# Designing a minibinder against NTF2-related export protein

Our target was the NTF2-related export protein from Parasitengona, possibly a single domain of it.

Target sequence: MQNSAEVKIAESCDYGKQFAEIFYEKLDKGRHSLLKLYHREATLVWNGNAVKGNGDIVVFFEKLPGSETHLLSVDAQPVEDLPQIQNQKMMSVLCSGKMKFPSASNNFMNFTESFLLVAETDNDSHVWKIISDVYRTH

Starting minibinder: MFDVLRDRFGFDIAEPDDRLFVAESLADRSGVSLAAALRFLDEGPRTPEGRRAYAAFYDTYGRFYDRAR

This is the structural model for those sequences.
Amino acid sequence: MQNSAEVKIAESCDYGKQFAEIFYEKLDKGRHSLLKLYHREATLVWNGNAVKGNGDIVVFFEKLPGSETHLLSVDAQPVEDLPQIQNQKMMSVLCSGKMKFPSASNNFMNFTESFLLVAETDNDSHVWKIISDVYRTH
Amino acid sequence: MFDVLRDRFGFDIAEPDDRLFVAESLADRSGVSLAAALRFLDEGPRTPEGRRAYAAFYDTYGRFYDRAR
């Protein structure tokens, strides 16, 4: 039997990187569409300001000035420390890069953003949604 | 082929907003026009432009379809 745990870790890392690229593409060019990336009960902490629920999170983002993002690094891994209730799978995605809000400032500022993704699974699909999102400007 | 959009990413290309988002992303990544990307979503990779859109589609979405088997 092939080592399926190593295969699943590699697939999770690869998916997490692609997820991050899609996220910042949406943030910069289609913030309304971020709604589909967040779990209904997601929490965002943006520079210490907490927002709960996917609807309120999208409203928060739509009130931010337009952004330009240069994503520099993505580190993703599955979260497998302890049994989850109902065998729910999670993935950690840590991003860093530079972000500019041109209407507010002409300077890129460094940022880090940490996502915790949870898999929403039914018989035919396995869709990852953000359950926790922590953003920090540096 | 397009089932991965729904099954792994939660996008429904029958919905206008999701369809437009995916088509714009494919056009940006592949260099084809938006019209060509939309045609690819309807017809698959039947033209040279469609095959370029398919390459972007595979890199972005399609490669995740069978990875769990």

Nothing here was measured: every structure and every effect on binding is a prediction.

## The binder's second and fourth helices

Let us begin with F64Q, in the binder's fourth helix. The starting design, our first incumbent, had no reliable position on the target, so Phe64 had no known partners. According to the model, binding moved downward. The glutamine variant was just as hard to place, leaving no contacts to explain the drop.

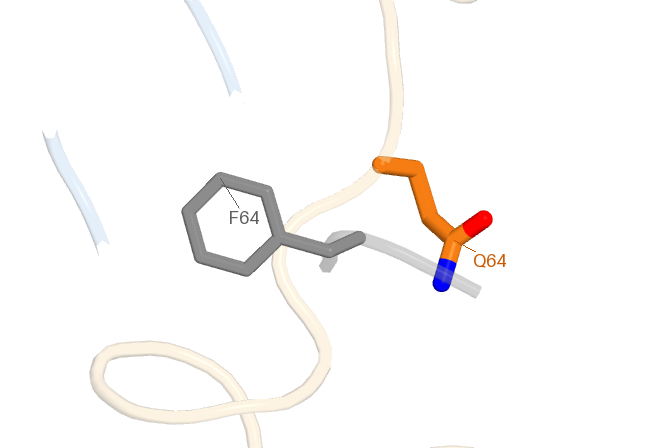
F64Q, with the old binder laid onto the new pose, the old side chain gray and the new one orange; target residues, otherwise blue, are too distant to be drawn. Throughout, dashed lines are the polar contacts of just the one model drawn; the text follows the consensus of the predictions, so the two can differ.

Next came D18M, which removed a negative charge from the second helix, again at a residue with no assignable contacts. The predicted strength of binding shrank. The variant found no settled pose, so the cause remained open.

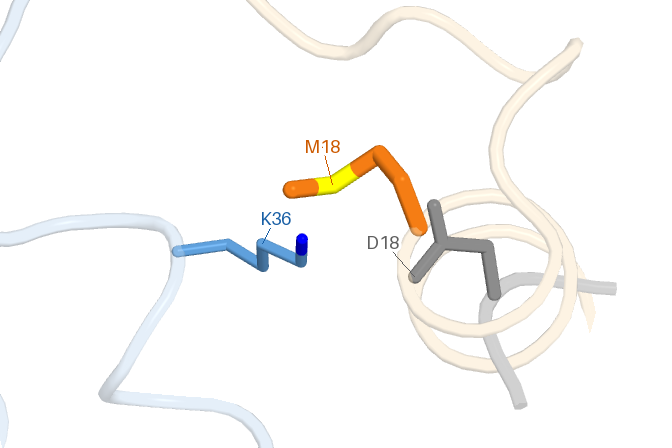
D18M, shown with the target's Lys36.

In the same helix, F21M exchanged an aromatic ring with no known partner for a flexible, nonpolar chain. The modelled interface was probably about as good as the incumbent's. The binder still could not be placed, and Phe21 stayed.

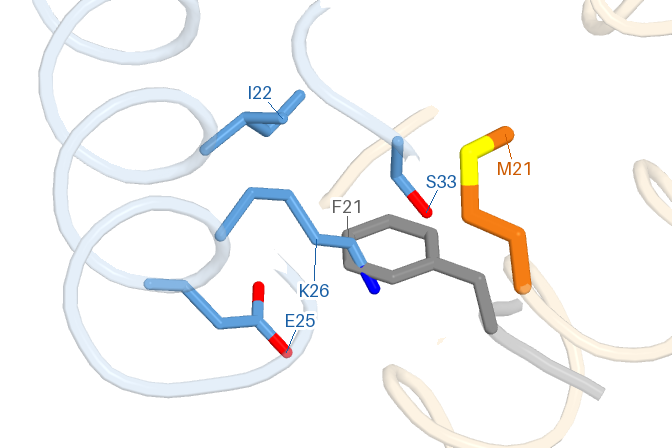
F21M, shown with the target's Ile22, Glu25, Lys26 and Ser33.

F11Y+F64H made two rings more polar, one in a binder loop and one in the fourth helix, neither with established contacts. Compared with the incumbent, this binder showed a predicted loss of affinity. No trustworthy pose emerged, and we could not apportion the loss.

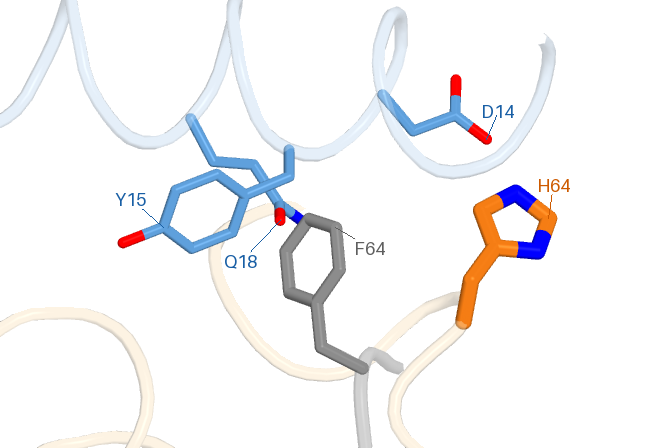
F64H, shown with the target's Asp14, Tyr15 and Gln18.

D28S shortened and neutralized an aspartate in the second helix, whose partners were also unknown. The replacement was computed to be detrimental to binding. With the variant's position uncertain too, there was no structural explanation.

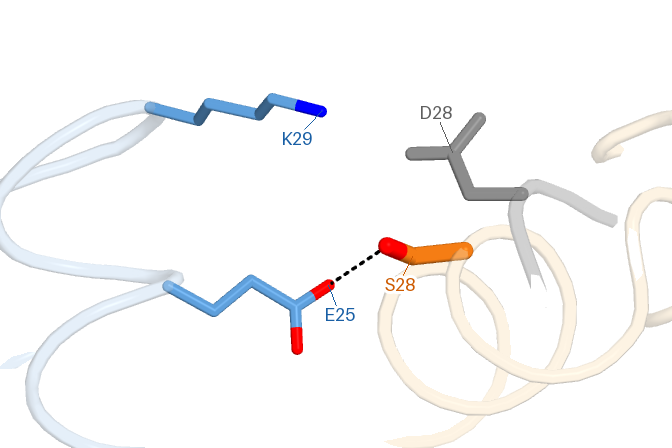
D28S, shown with the target's Glu25 and Lys29.

D28F+F57Y put a ring at that same position and added a hydroxyl to Phe57, another residue without known contacts, in the fourth helix. Modelled binding moved neither up nor down to any real extent. The pose stayed unresolved, and the starting design remained the incumbent.

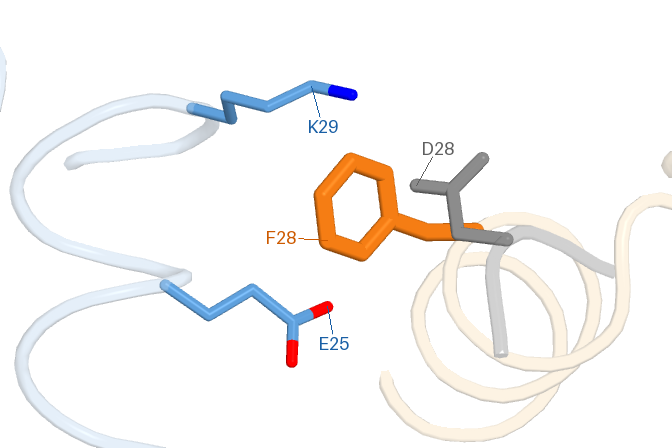
D28F, shown with the target's Glu25 and Lys29.

## The binder's ends and loops

D7I+R69K changed an aspartate in the first helix and the arginine at the very end of the chain, neither of which had an identifiable partner. The predicted strength of binding grew, and this variant became the incumbent.

Now we had a pose to look at. The backbone of the binder's Ile7 formed a hydrogen bond with the backbone of His126, in a target strand, while Lys69 made no lasting contact. That bond needs no particular side chain, but removing a negative charge near the target's Asp124 may have eased the approach. Neither replacement was tested alone, and both were carried forward.

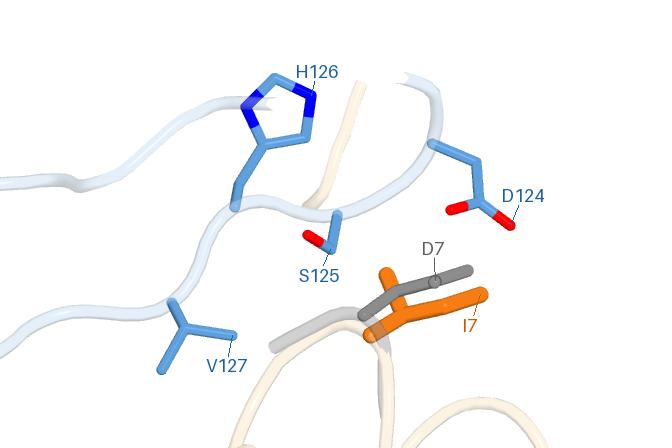
D7I, shown with the target's Asp124, Ser125, His126 and Val127.

Then came F11K+F64Q. In the incumbent, the binder's Phe11 had no persistent partner, while its Phe64 rested against the target's helical residues Asp14, Tyr15 and Gln18. The modelled interface was likely much worse than the incumbent's, and the defined pose disappeared. Glutamine is probably a poor substitute for a broad ring covering that surface, which fits the earlier drop with F64Q alone, though Lys11 may have contributed.

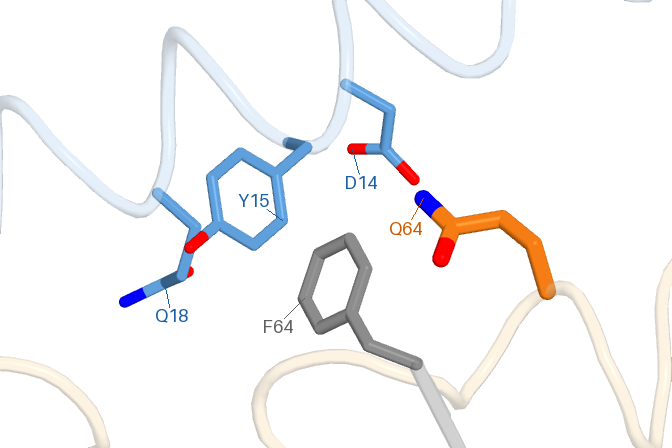
F64Q, with the variant laid onto the earlier design's pose, shown with the target's Asp14, Tyr15 and Gln18.

A14S+R67Y altered two loop positions in the binder. Ala14 had no steady hold on the target, and Arg67 formed a salt bridge with the target's Asp14. Against the incumbent, the variant showed a large gain in predicted affinity, and it took over with both replacements.

The new Tyr67 lay against the target's Glu11 and Asp14 and hydrogen-bonded to Asp14. The binder's tail also settled: the Ala68 backbone bonded to the target's Glu11, and Lys69 leaned on His126. Ser14 still made no regular contact. So a salt bridge was not irreplaceable. A ring offering both surface and a hydrogen bond may have suited this spot better, although the pairing prevented us from crediting tyrosine alone.

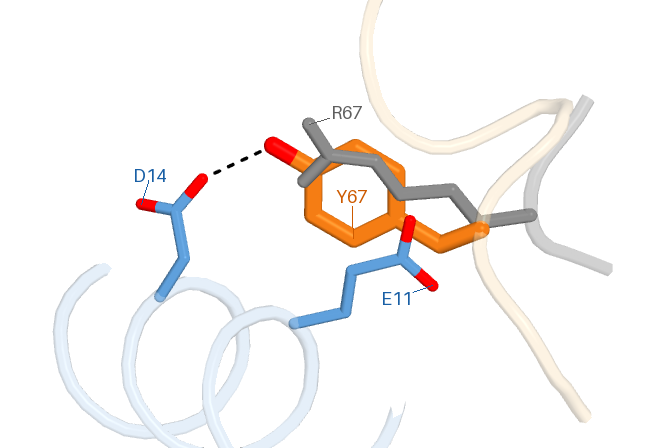
R67Y, shown with the target's Glu11 and Asp14.

I7S+Y67K revisited the binder's Ile7, with its backbone bond to His126, and Tyr67, with its hold on Glu11 and Asp14. The pair was predicted to be highly detrimental to binding, and no dependable pose remained. Lysine might seem a natural partner for an acidic patch, but it lacks a ring, and serine lacks isoleucine's nonpolar bulk. Either loss could have mattered.

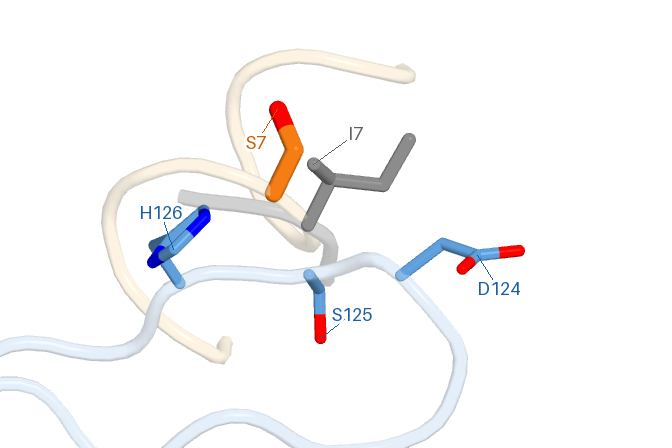
I7S, shown with the target's Asp124, Ser125 and His126.

## Along the target's helices and strands

F21M then came up again, in a different background. The binder's Phe21 now sat against the target's Ile22, Lys26 and Ser33, with a backbone hydrogen bond to Lys26. In the model, binding moved upward, making this variant the incumbent.

Met21 kept the packing against Lys26 and Ser33, but gave up Ile22 and the hydrogen bond. Elsewhere, the binder's Phe11 reached the target's Leu37, and its Tyr61 reached Ile22. The more pliable methionine perhaps let these rings settle closer. Recall that the same replacement made little difference earlier: its value apparently depended on the rest of the binder already having a place to sit.

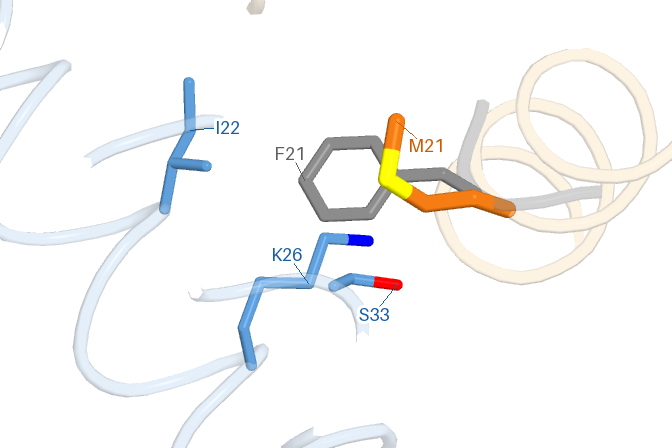
F21M, shown with the target's Ile22, Lys26 and Ser33.

In G10Q+K69L, the binder's loop residue Gly10 had only grazed the target's Lys36 and Val127. Lys69 had rested on His126, with its backbone bonded to the target's Lys89. The computed strength of binding shrank sharply, and the variant could not be placed. Glutamine may have crowded a tight spot or restricted a turn that needed glycine, and leucine may have unsettled the tail.

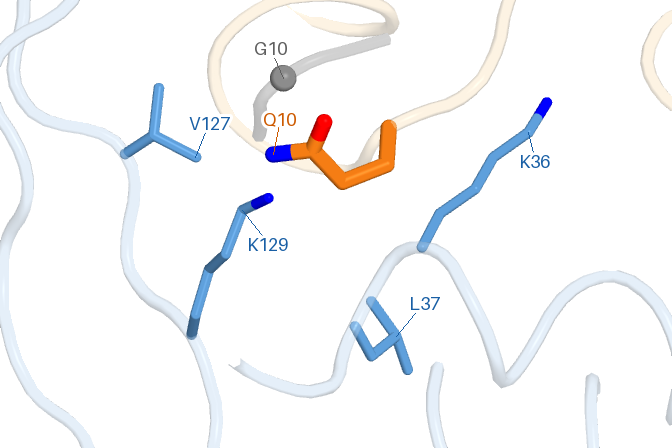
G10Q, shown with the target's Lys36, Leu37, Val127 and Lys129.

R6M+F9L changed the first helix, where the binder's Arg6 formed a salt bridge with the target's Asp124 and Phe9 contacted Tyr15 and Ile22. The predicted interface was likely far poorer than the incumbent's, and its geometry became uncertain. Methionine cannot pair with a charge, and leucine offers less flat surface than phenylalanine, so both were plausible causes.

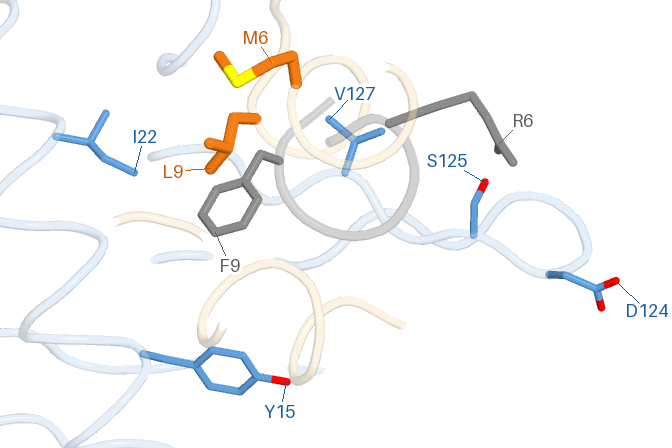
R6M+F9L, shown with the target's Tyr15, Ile22, Asp124, Ser125 and Val127.

F11Y+F64S involved the binder's Phe11, by now against the target's Lys36 and Leu37, and Phe64, still covering Asp14, Tyr15 and Gln18. Relative to the incumbent, this binder showed a large predicted loss of affinity and had no clear pose. Serine would leave most of the ring's space empty, though the added hydroxyl at position 11 could also have been costly.

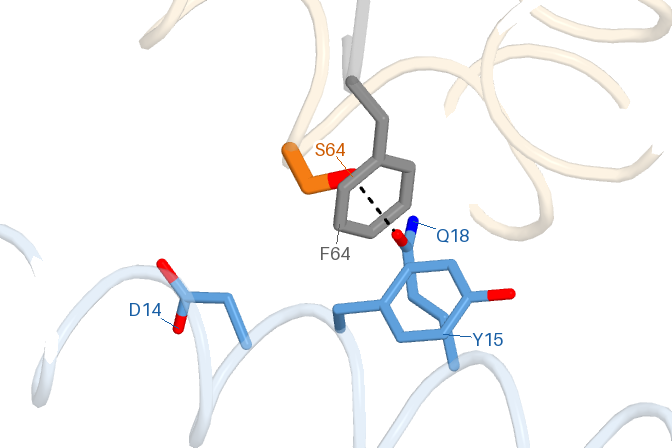
F64S, shown with the target's Asp14, Tyr15 and Gln18.

## Around the target's Ile22 and Glu25

T60N+K69N introduced asparagine in place of the binder's Thr60, which touched the target's Ile22 from the fourth helix, and Lys69, which met Lys89 and His126. The model rated the combination strongly detrimental to binding.

This time a pose survived, so we could see what shifted. Asn60 left Ile22 and only brushed Gln18. Asn69 bonded to and lay against Lys89, but no longer touched His126. The binder's Tyr67 traded the target's Asp14 for Ser12, Ala68 lost the target's Lys8, and Ser25 gained a hydrogen bond to Lys26. The new polar contacts apparently could not make up for the lost packing and the displaced tail.

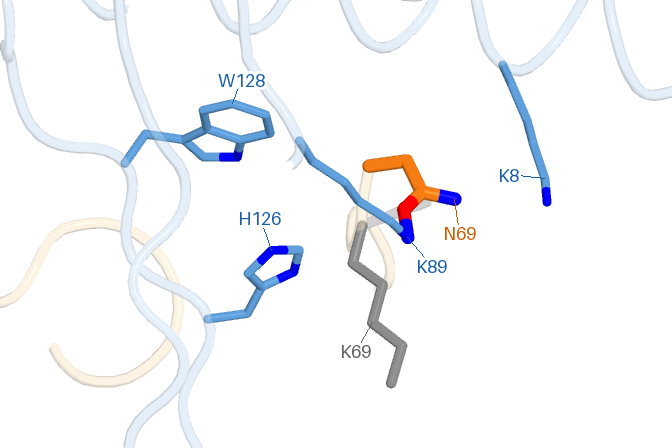
K69N, shown with the target's Lys8, Lys89, His126 and Trp128.

F9Y+F64S altered two binder rings that shared the target's Tyr15, with Phe9 also touching Ile22, and Phe64 also touching Asp14 and Gln18. Predicted binding moved steeply downward, and the model could no longer position the binder. Every variant lacking Phe64 had fared worse, suggesting that this ring mattered. For that very reason, we could not judge Tyr9 separately.

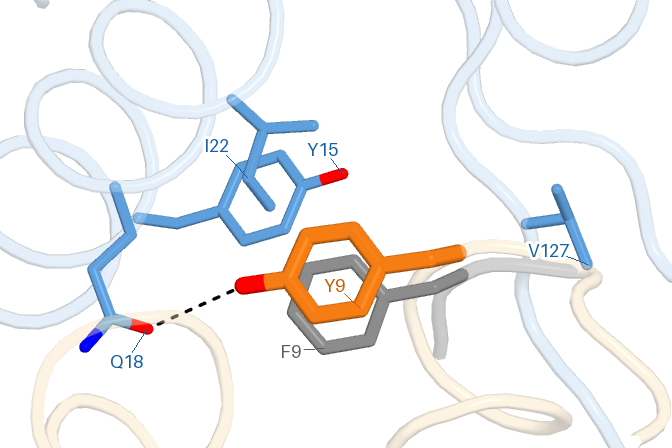
F9Y, shown with the target's Tyr15, Gln18, Ile22 and Val127.

In S25D+R63K, the binder's Ser25, in the second helix, had hydrogen-bonded to the target's Glu25. Arg63, in the fourth helix, had formed a salt bridge with Asp14. The expected strength of binding shrank greatly.

Asp25 put a negative charge beside the target's Glu25, and the binder's Arg29 lost its salt bridge to that glutamate. Lys63 kept its charge but held no steady contact, and Ala68 came away from Lys8. Repulsion and lysine's shorter reach were both plausible contributors.

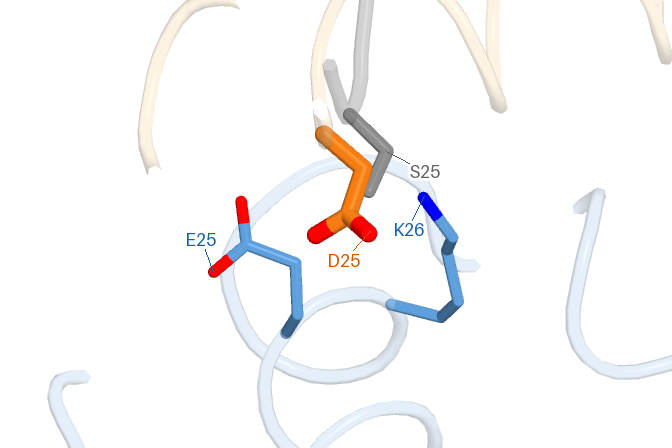
S25D, shown with the target's Glu25 and Lys26.

## What this target asks of a binder

The best design carried D7I+A14S+F21M+R67Y+R69K. It was predicted to bind far better than the start, with a well-defined interface.

Final minibinder: MFDVLRIRFGFDISEPDDRLMVAESLADRSGVSLAAALRFLDEGPRTPEGRRAYAAFYDTYGRFYDYAK

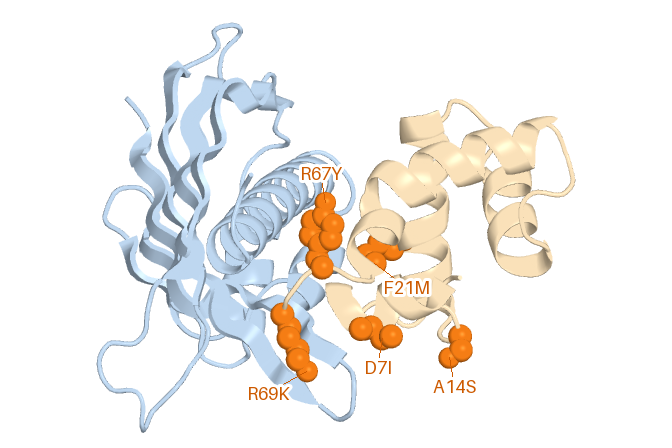
The whole final complex, with the target pale blue, the binder pale orange and the side chains that differ from the start as orange spheres.

The predictions favored nonpolar and aromatic cover over the target's helices. The binder's Phe64 covered Asp14, Tyr15 and Gln18, Phe9 met Tyr15 and Ile22, and Thr60 and Tyr61 also touched Ile22. Its Phe11 rested on Lys36 and Leu37, and flexible Met21 on Lys26 and Ser33.

They also favored holding both ends of the binder. Near the start, nonpolar Ile7 lay on the target's Ser125 and bonded through its backbone to His126, while the Arg8 backbone bonded to Tyr15. At the tail, Tyr67 supplied a ring and a hydrogen bond at the target's Glu11 and Asp14 patch, Ala68 met Lys8 and Glu11, and Lys69 reached Lys89 and His126.

Complementary charges completed the modelled interface. The binder's Arg6, Arg29 and Arg63 paired with the target's Asp124, Glu25 and Asp14, respectively, and its Asp18 and Asp28 with Lys36 and Lys29. Neutral Ser25 hydrogen-bonded to the target's Glu25.

The predictions argued most consistently against smaller or more polar residues at binder position 64. With less certainty, since these replacements came in pairs, they discouraged an acid facing the target's Glu25, bulk at binder position 10, and giving up Arg6, Ile7, Phe9, Thr60, Arg63, Tyr67 or Lys69.